# Reading a nanobody interface with YcgZ

The surface covered by this nanobody was a mostly helical face of YcgZ, a two-component-system connector protein from Enterobacterales. Exposed leucines, isoleucines and a phenylalanine lay among charged and polar residues, and both the CDR loops and the framework reached them.

Target sequence: MRQDGFPPDRQAGLSGCFSRVTHPRQTEILGAIAMEILRQDRKITRINVCLKLIARLDAAGDEADAGHLRELIGMLFRK

Starting nanobody: QWQLVESGGGLVQAGGSLRLSCTASGFTLRGNAAGWYRQTAGNEREWVAAISPKGELFYADSVKGRFTISRDNAKNTVYLQMNSLKPEDTAVYYCAAVRRDPSLGGEYVDYWGQGTPVTVSS

Here is the predicted structure of the unmutated complex.
């Protein structure tokens, strides 16, 4: 069974988090994550996007991708 | 059938320490991402610390040098050691984990606990 009931992010903090993302590869990574979350019938939140980024870090195909993932993760950890 | 259970929260004076534990059942934490996020009353949830599948560590700037995340694969447990606690660390702390599910085409599935409250008094 797919897990429903991921805690709601009542004050989602995604606004502006990725405003400085201009690299096409980072956009592709975020798009893939967003589609995965939506296929799982869940809302896109700061919490679940960050989890998906961290989970992919060590499966990155090269150091450039790992660098993109680290930068994206950093944007979610900063205020 | 799958769950994460947090423990170790409580009341502590400023400057004190607590160790939070997050034990998984129904799946293994070895080789999977896990982390801790927190929520204060009325505030958005924020990430505190995380550990990647191979052990790379991430910390929010507000906790660097004071908090340490670790994983004990033999106990299937992720820890958050919280030192030099401040009143602004008062929050409900949540554990979360992610694993890759081969039965879902290799998609990543999220798990989270119910939270453990931490109160830091001055």
């Amino acid at each position: 069974m797919r897990q429903d009931g991921f805690p709601p992010d009542r004050q989602a903090g995604l606004s502006g988090c990725f405003s400085r993302v201009t690299h096409p590869r980072q956009t592709e990574i975020l798009g893939a994550i967003a589609m995965e979350i939506l296929r799982q019938d869940r809302k896109i939140t700061r919490i679940n996007v960050c989890l998906k980024l961290i989970a992919r870090l060590d499966a990155a195909g090269d150091e450039a991708d790992a660098g993109h993932l680290r930068e994206l993760i950093g944007m979610l950890f900063r205020k | 059938q799958w769950q994460l259970v947090e423990s170790g929260g409580g009341l502590v004076q400023a400057g004190g320490s607590l160790r939070l534990s997050c034990t998984a059942s129904g799946f293994t934490l070895r080789g999977n991402a896990a982390g801790w996020y927190r929520q204060t009353a009325g505030n958005e949830r924020e990430w505190v610390a995380a550990i990647s599948p191979k052990g790379e560590l991430f910390y929010a700037d507000s906790v660097k040098g004071r908090f340490t995340i670790s994983r004990d694969n033999a106990k299937n447990t992720v820890y958050l050691q919280m030192n030099s606690l401040k009143p602004e660390d008062t929050a409900v702390y949540y554990c979360a984990a992610v694993r890759r599910d081969p039965s879902l085409g290799g998609e990543y599935v999220d798990y989270w606990g119910q939270g453990t409250p931490v109160t830091v008094s001055s």

All structures and binding changes here were computed, not measured, and reflect how a model rated each variant's predicted interface. Numbering is sequential along each chain and follows no antibody scheme. Substitutions were made in the binder, each trial building on the best design so far, called the incumbent.

## Trial 1: E107Q

There was reason to expect that E107Q, in CDR3, made binding neither stronger nor weaker. The glutamate had formed a salt bridge with target R39 while lying against the like-charged target E36. Glutamine gave up both contacts and hydrogen-bonded to target Q40, so the gains and losses may have cancelled. The starting design remained the incumbent.

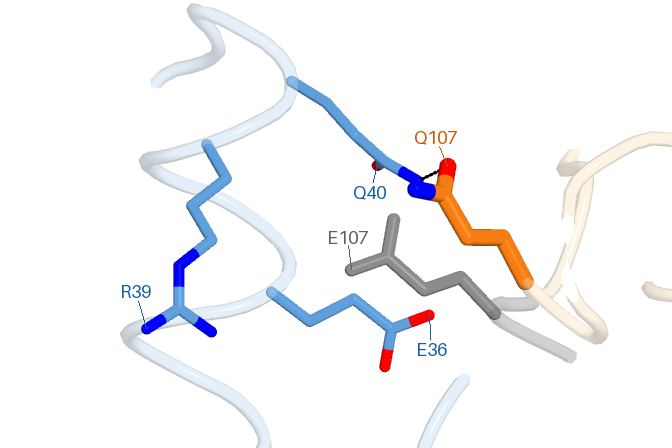
E107Q is shown with the old side chain in gray, the new one in orange, and target E36, R39 and Q40 in blue. Here and below, any dashes link polar atoms that lie close in one sampled model; the text counts only contacts that most of the models share.

## Trial 2: F58S

The F58S variant's predicted affinity decreased. This CDR2 phenylalanine had rested against target L57, I73 and F77, whereas serine found no lasting contact. A small polar side chain probably could not cover that hydrophobic patch, and the substitution was dropped.

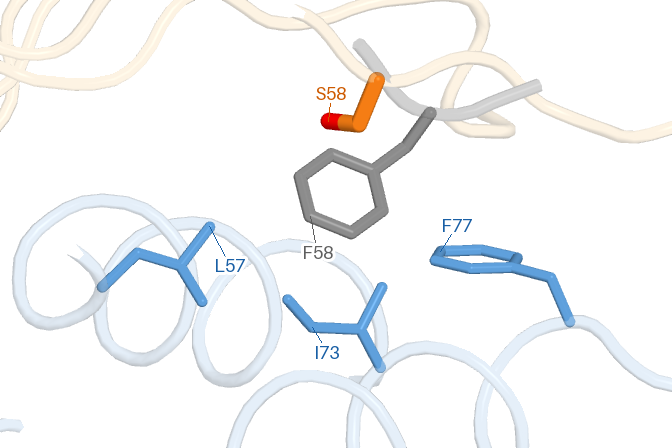
F58S is shown beside target L57, I73 and F77.

## Trial 3: I51Q and D110T

Per the model, I51Q in CDR2 together with D110T in CDR3 probably boosted affinity. Binder position 51 only grazed target I54, before and after. Binder D110 had touched target L51 and formed a salt bridge with target K52, while threonine merely brushed those residues and target Q40. Framework W112 gained contact with target I47.

These contacts did not clearly explain the gain, and neither substitution was tested alone. Both passed into the new incumbent.

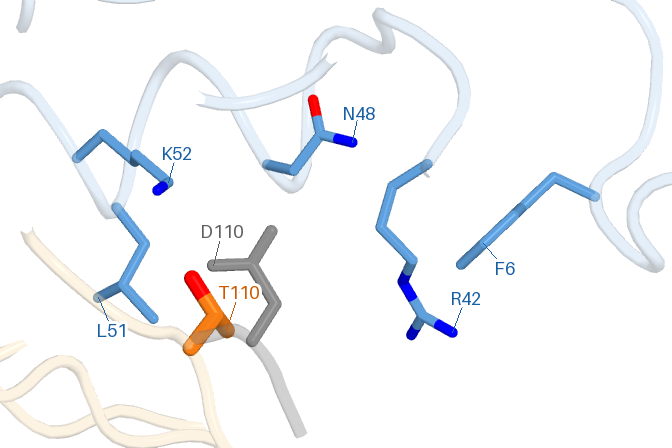
D110T is shown with target F6, R42, N48, L51 and K52.

## Trial 4: E107H

With E107H, predicted binding came out weaker than for the incumbent. Histidine lost the salt bridge to target R39 and scarcely reached target E36. Glutamine had lost the same bridge without penalty, so the difference may have been that histidine made no compensating hydrogen bond. Glutamate stayed.

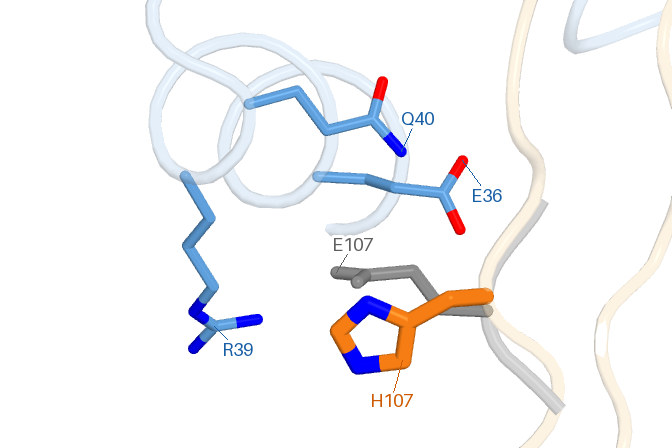
E107H is shown near target E36, R39 and Q40.

## Trial 5: A33L and V98I

There was reason to expect that A33L in CDR1, combined with V98I in CDR3, made binding far weaker. Binder A33 had sat against target I54 and A55, and binder V98 against target L51 and A55. The variant could not be placed reliably on the target, so its contacts were unknown. Extra bulk against this helix was a plausible cause, though neither substitution could be singled out. Both were discarded.

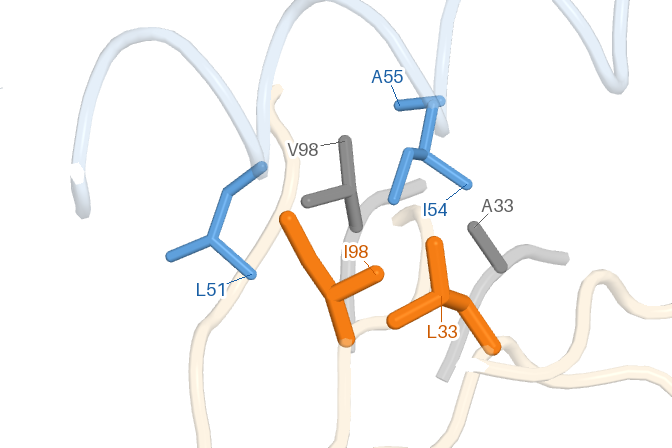
A33L and V98I are shown with target L51, I54 and A55.

## Trial 6: A96R

The A96R variant's predicted affinity was maintained. Alanine at this CDR3 position had only skimmed target L51. Arginine lay against that leucine and hydrogen-bonded to target N48, but it also brought positive charge near target R42, and binder W112 lost contact with target I47 and N48. The exchange appeared roughly even, and the incumbent stood.

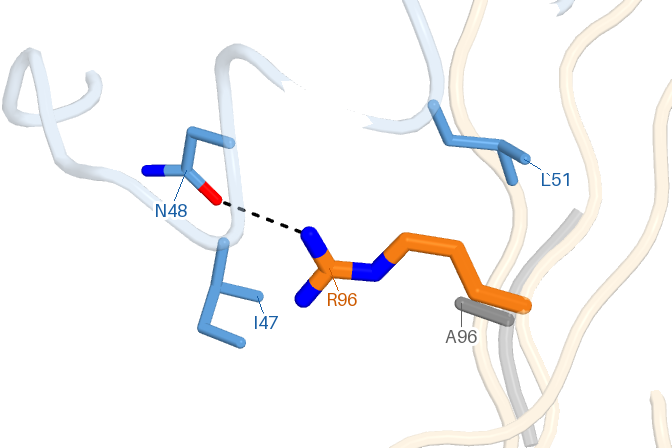
A96R is shown beside target I47, N48 and L51.

## Trial 7: V98T

Per the model, V98T probably raised affinity. Threonine resembles valine in size and branching, with a hydroxyl replacing one methyl group, and it kept the contacts with target L51 and A55. Binder A33 gained contact with target L51, while binder Y108 stopped leaning on target E36. These small shifts offered no clear explanation. The variant became the incumbent.

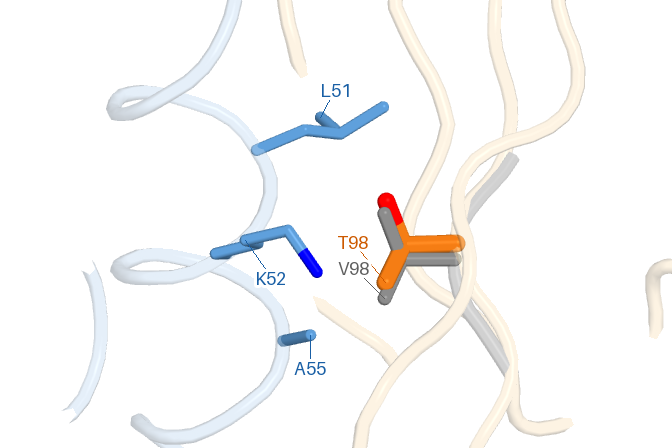
V98T is shown with target L51, K52 and A55.

## Trial 8: A96Y

With A96Y, modelled binding came out far weaker than for the incumbent. Tyrosine reached target L51, but binder A33 and W47 both lost contact with that leucine, and W47 also lost its hydrogen bond to the backbone of target I47. Since arginine had been tolerated here, the rigid ring seemed a likelier problem than size alone. Alanine was retained.

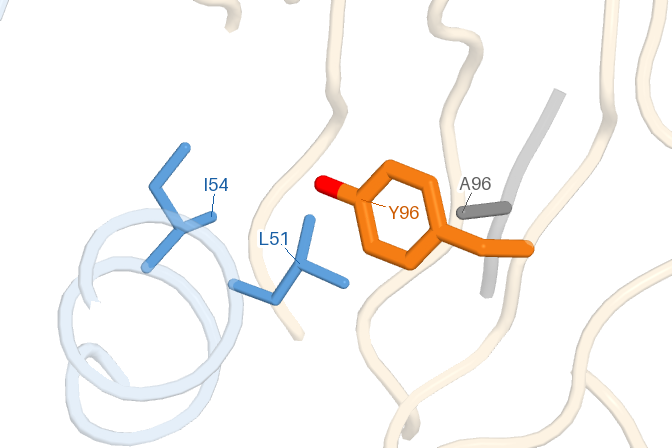
A96Y is shown near target L51 and I54.

## Trial 9: Y108T

There was reason to expect that Y108T, in CDR3, left binding about unchanged. Threonine gave up the packing against target A55 and R56 and a backbone hydrogen bond to target E36, but its backbone still bonded to target Q40 and K52. New hydrogen bonds, from binder E107 to target Q40 and from the backbone of binder T110 to target R42, may have offset the losses. The incumbent kept tyrosine.

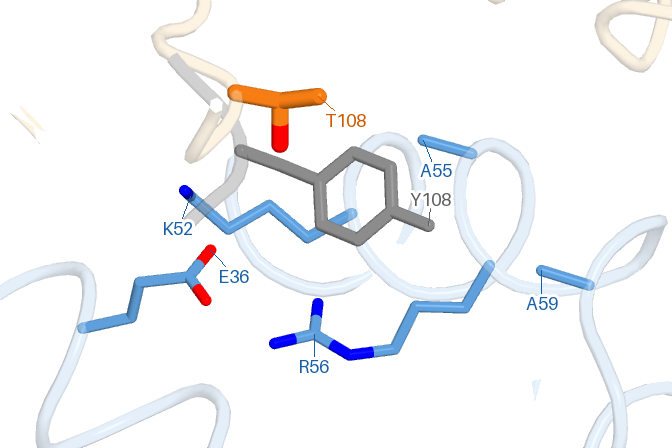
Y108T is shown with target E36, K52, A55, R56 and A59.

## Trial 10: P53G

The P53G variant's computed affinity increased. In CDR2, proline had rested on target A55 and D58. Glycine instead made a backbone hydrogen bond to target D58, and neighbouring binder K54 gained a bond to that aspartate's backbone. Unlike proline, glycine has an amide hydrogen and considerable backbone freedom, which may have helped the loop settle around the aspartate. P53G was carried forward.

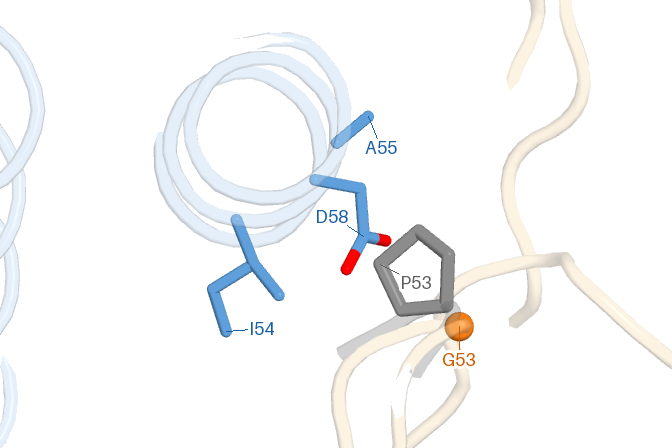
P53G is shown beside target I54, A55 and D58.

## Trial 11: S52Y

Per the model, S52Y probably lowered affinity sharply. This CDR2 serine had hydrogen-bonded to target D58. No trustworthy arrangement of the complex emerged with tyrosine, although one could infer that a large ring fitted poorly where the loop closely approached the aspartate. Serine stayed.

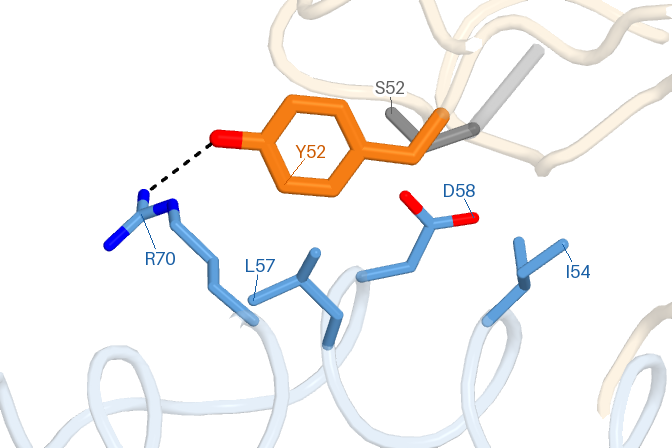
S52Y is shown with target I54, L57, D58 and R70.

## Trial 12: F58Y and E107A

With F58Y and E107A, predicted binding came out weaker than for the incumbent. Tyrosine still met target I54, I73 and F77 but lost target L57. Alanine still touched target E36 and removed the like-charge pairing, but forfeited the salt bridge to target R39 and the hydrogen bond to target Q40. Either substitution could have been responsible, and neither was kept.

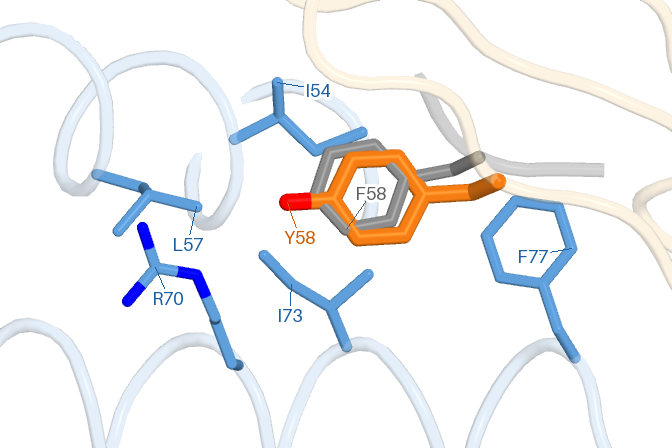
F58Y is shown among target I54, L57, R70, I73 and F77.

## Trial 13: F58L and A97V

There was reason to expect that F58L with A97V made binding much weaker. Leucine held on to target L57 but lost target I54, I73 and F77. In CDR3, A97 had lightly touched target L51, and valine made no consistent contact. Binder W47 also lost its packing against target I47 and L51. Poorer hydrophobic coverage echoed F58S, though an effect of A97V could not be excluded. The incumbent was unchanged.

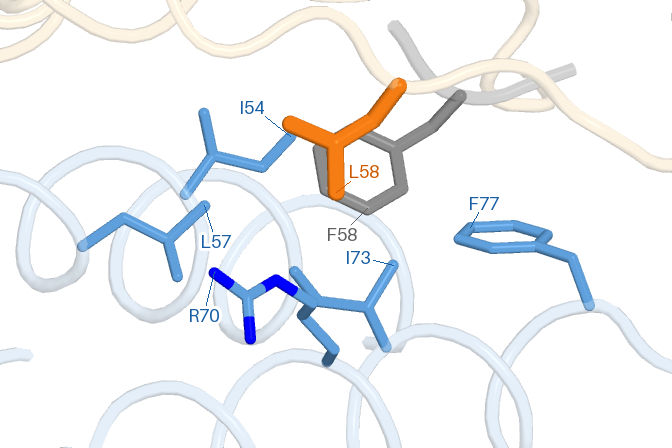
F58L is shown among target I54, L57, R70, I73 and F77.

## Trial 14: Y108S

The Y108S variant's modelled affinity held steady. Serine lost the contact with target A55 but preserved the backbone hydrogen bonds to target Q40 and K52, suggesting that this position worked mainly through its main chain. The substitution was not adopted.

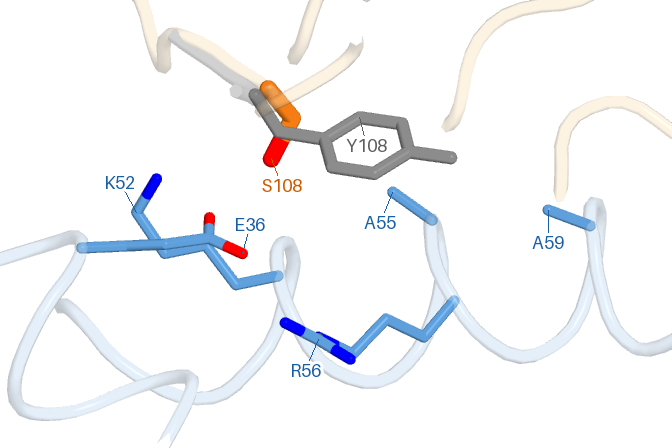
Y108S is shown with target E36, K52, A55, R56 and A59.

## Trial 15: Y108T

Per the model, Y108T, now tried on the incumbent carrying P53G, probably did not alter affinity. The backbone bonds to target Q40 and K52 again survived. Contact with target A55 disappeared, as did a salt bridge between framework E44 and target K79, at no evident cost. Tyrosine remained.

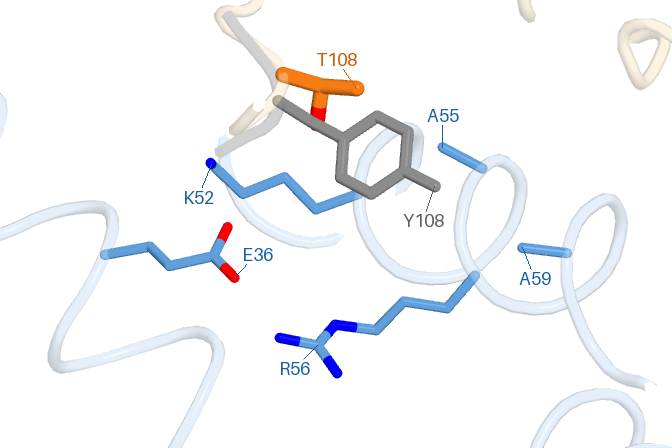
Y108T is shown beside target E36, K52, A55, R56 and A59.

## Trial 16: T98R

With T98R, computed binding came out far weaker than for the incumbent. Threonine had sat against target L51. Arginine touched target L51 and A55 but placed positive charge near target K52. The nanobody shifted, and binder Y108 lost its backbone bond to that lysine. Repulsion and bulk may both have contributed, and threonine was kept.

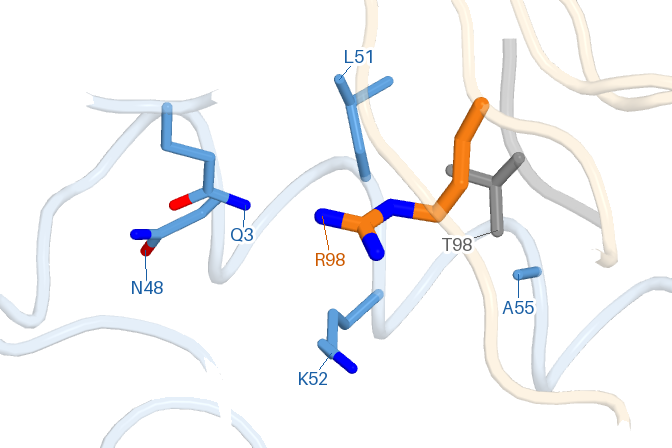
T98R is shown with target Q3, N48, L51, K52 and A55.

## The resulting design and the target's preferences

The best design of the series carried I51Q, P53G, V98T and D110T. Its interface was modelled with confidence, and its predicted binding was far better than that of the starting nanobody.

Final nanobody: QWQLVESGGGLVQAGGSLRLSCTASGFTLRGNAAGWYRQTAGNEREWVAAQSGKGELFYADSVKGRFTISRDNAKNTVYLQMNSLKPEDTAVYYCAATRRDPSLGGEYVTYWGQGTPVTVSS

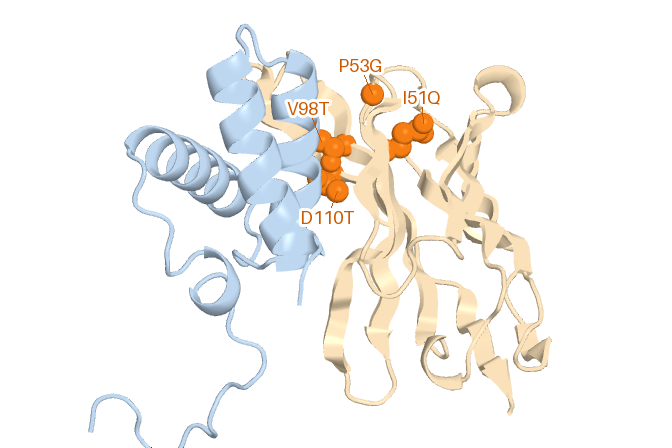
The whole complex is shown with YcgZ in pale blue, the nanobody in pale orange, and side chains that differ from the start as orange spheres.

The predictions favored broad coverage of the target's hydrophobic surface. Phenylalanine at binder position 58 spanned target I54, L57, I73 and F77, and every variant replacing it fared worse, although only serine was tested alone. Framework W47, never varied, covered target I47, C50, L51 and F77.

Close to the helix bearing target L51 and D58, they favored compact binder residues: serine at 52 and glycine at 53 to hydrogen-bond with the aspartate, threonine at 98, and possibly alanine at 33. Binder Q51 and T110 were supported only as a pair. Binder position 107 accepted glutamate or glutamine, each able to make polar contacts, while 108 accepted tyrosine, threonine or serine with its backbone bonds to target Q40 and K52 intact.

In the binder, the predictions argued against tyrosine at 52 or 96, histidine at 107, arginine at 98, and enlarging 33 and 98 together.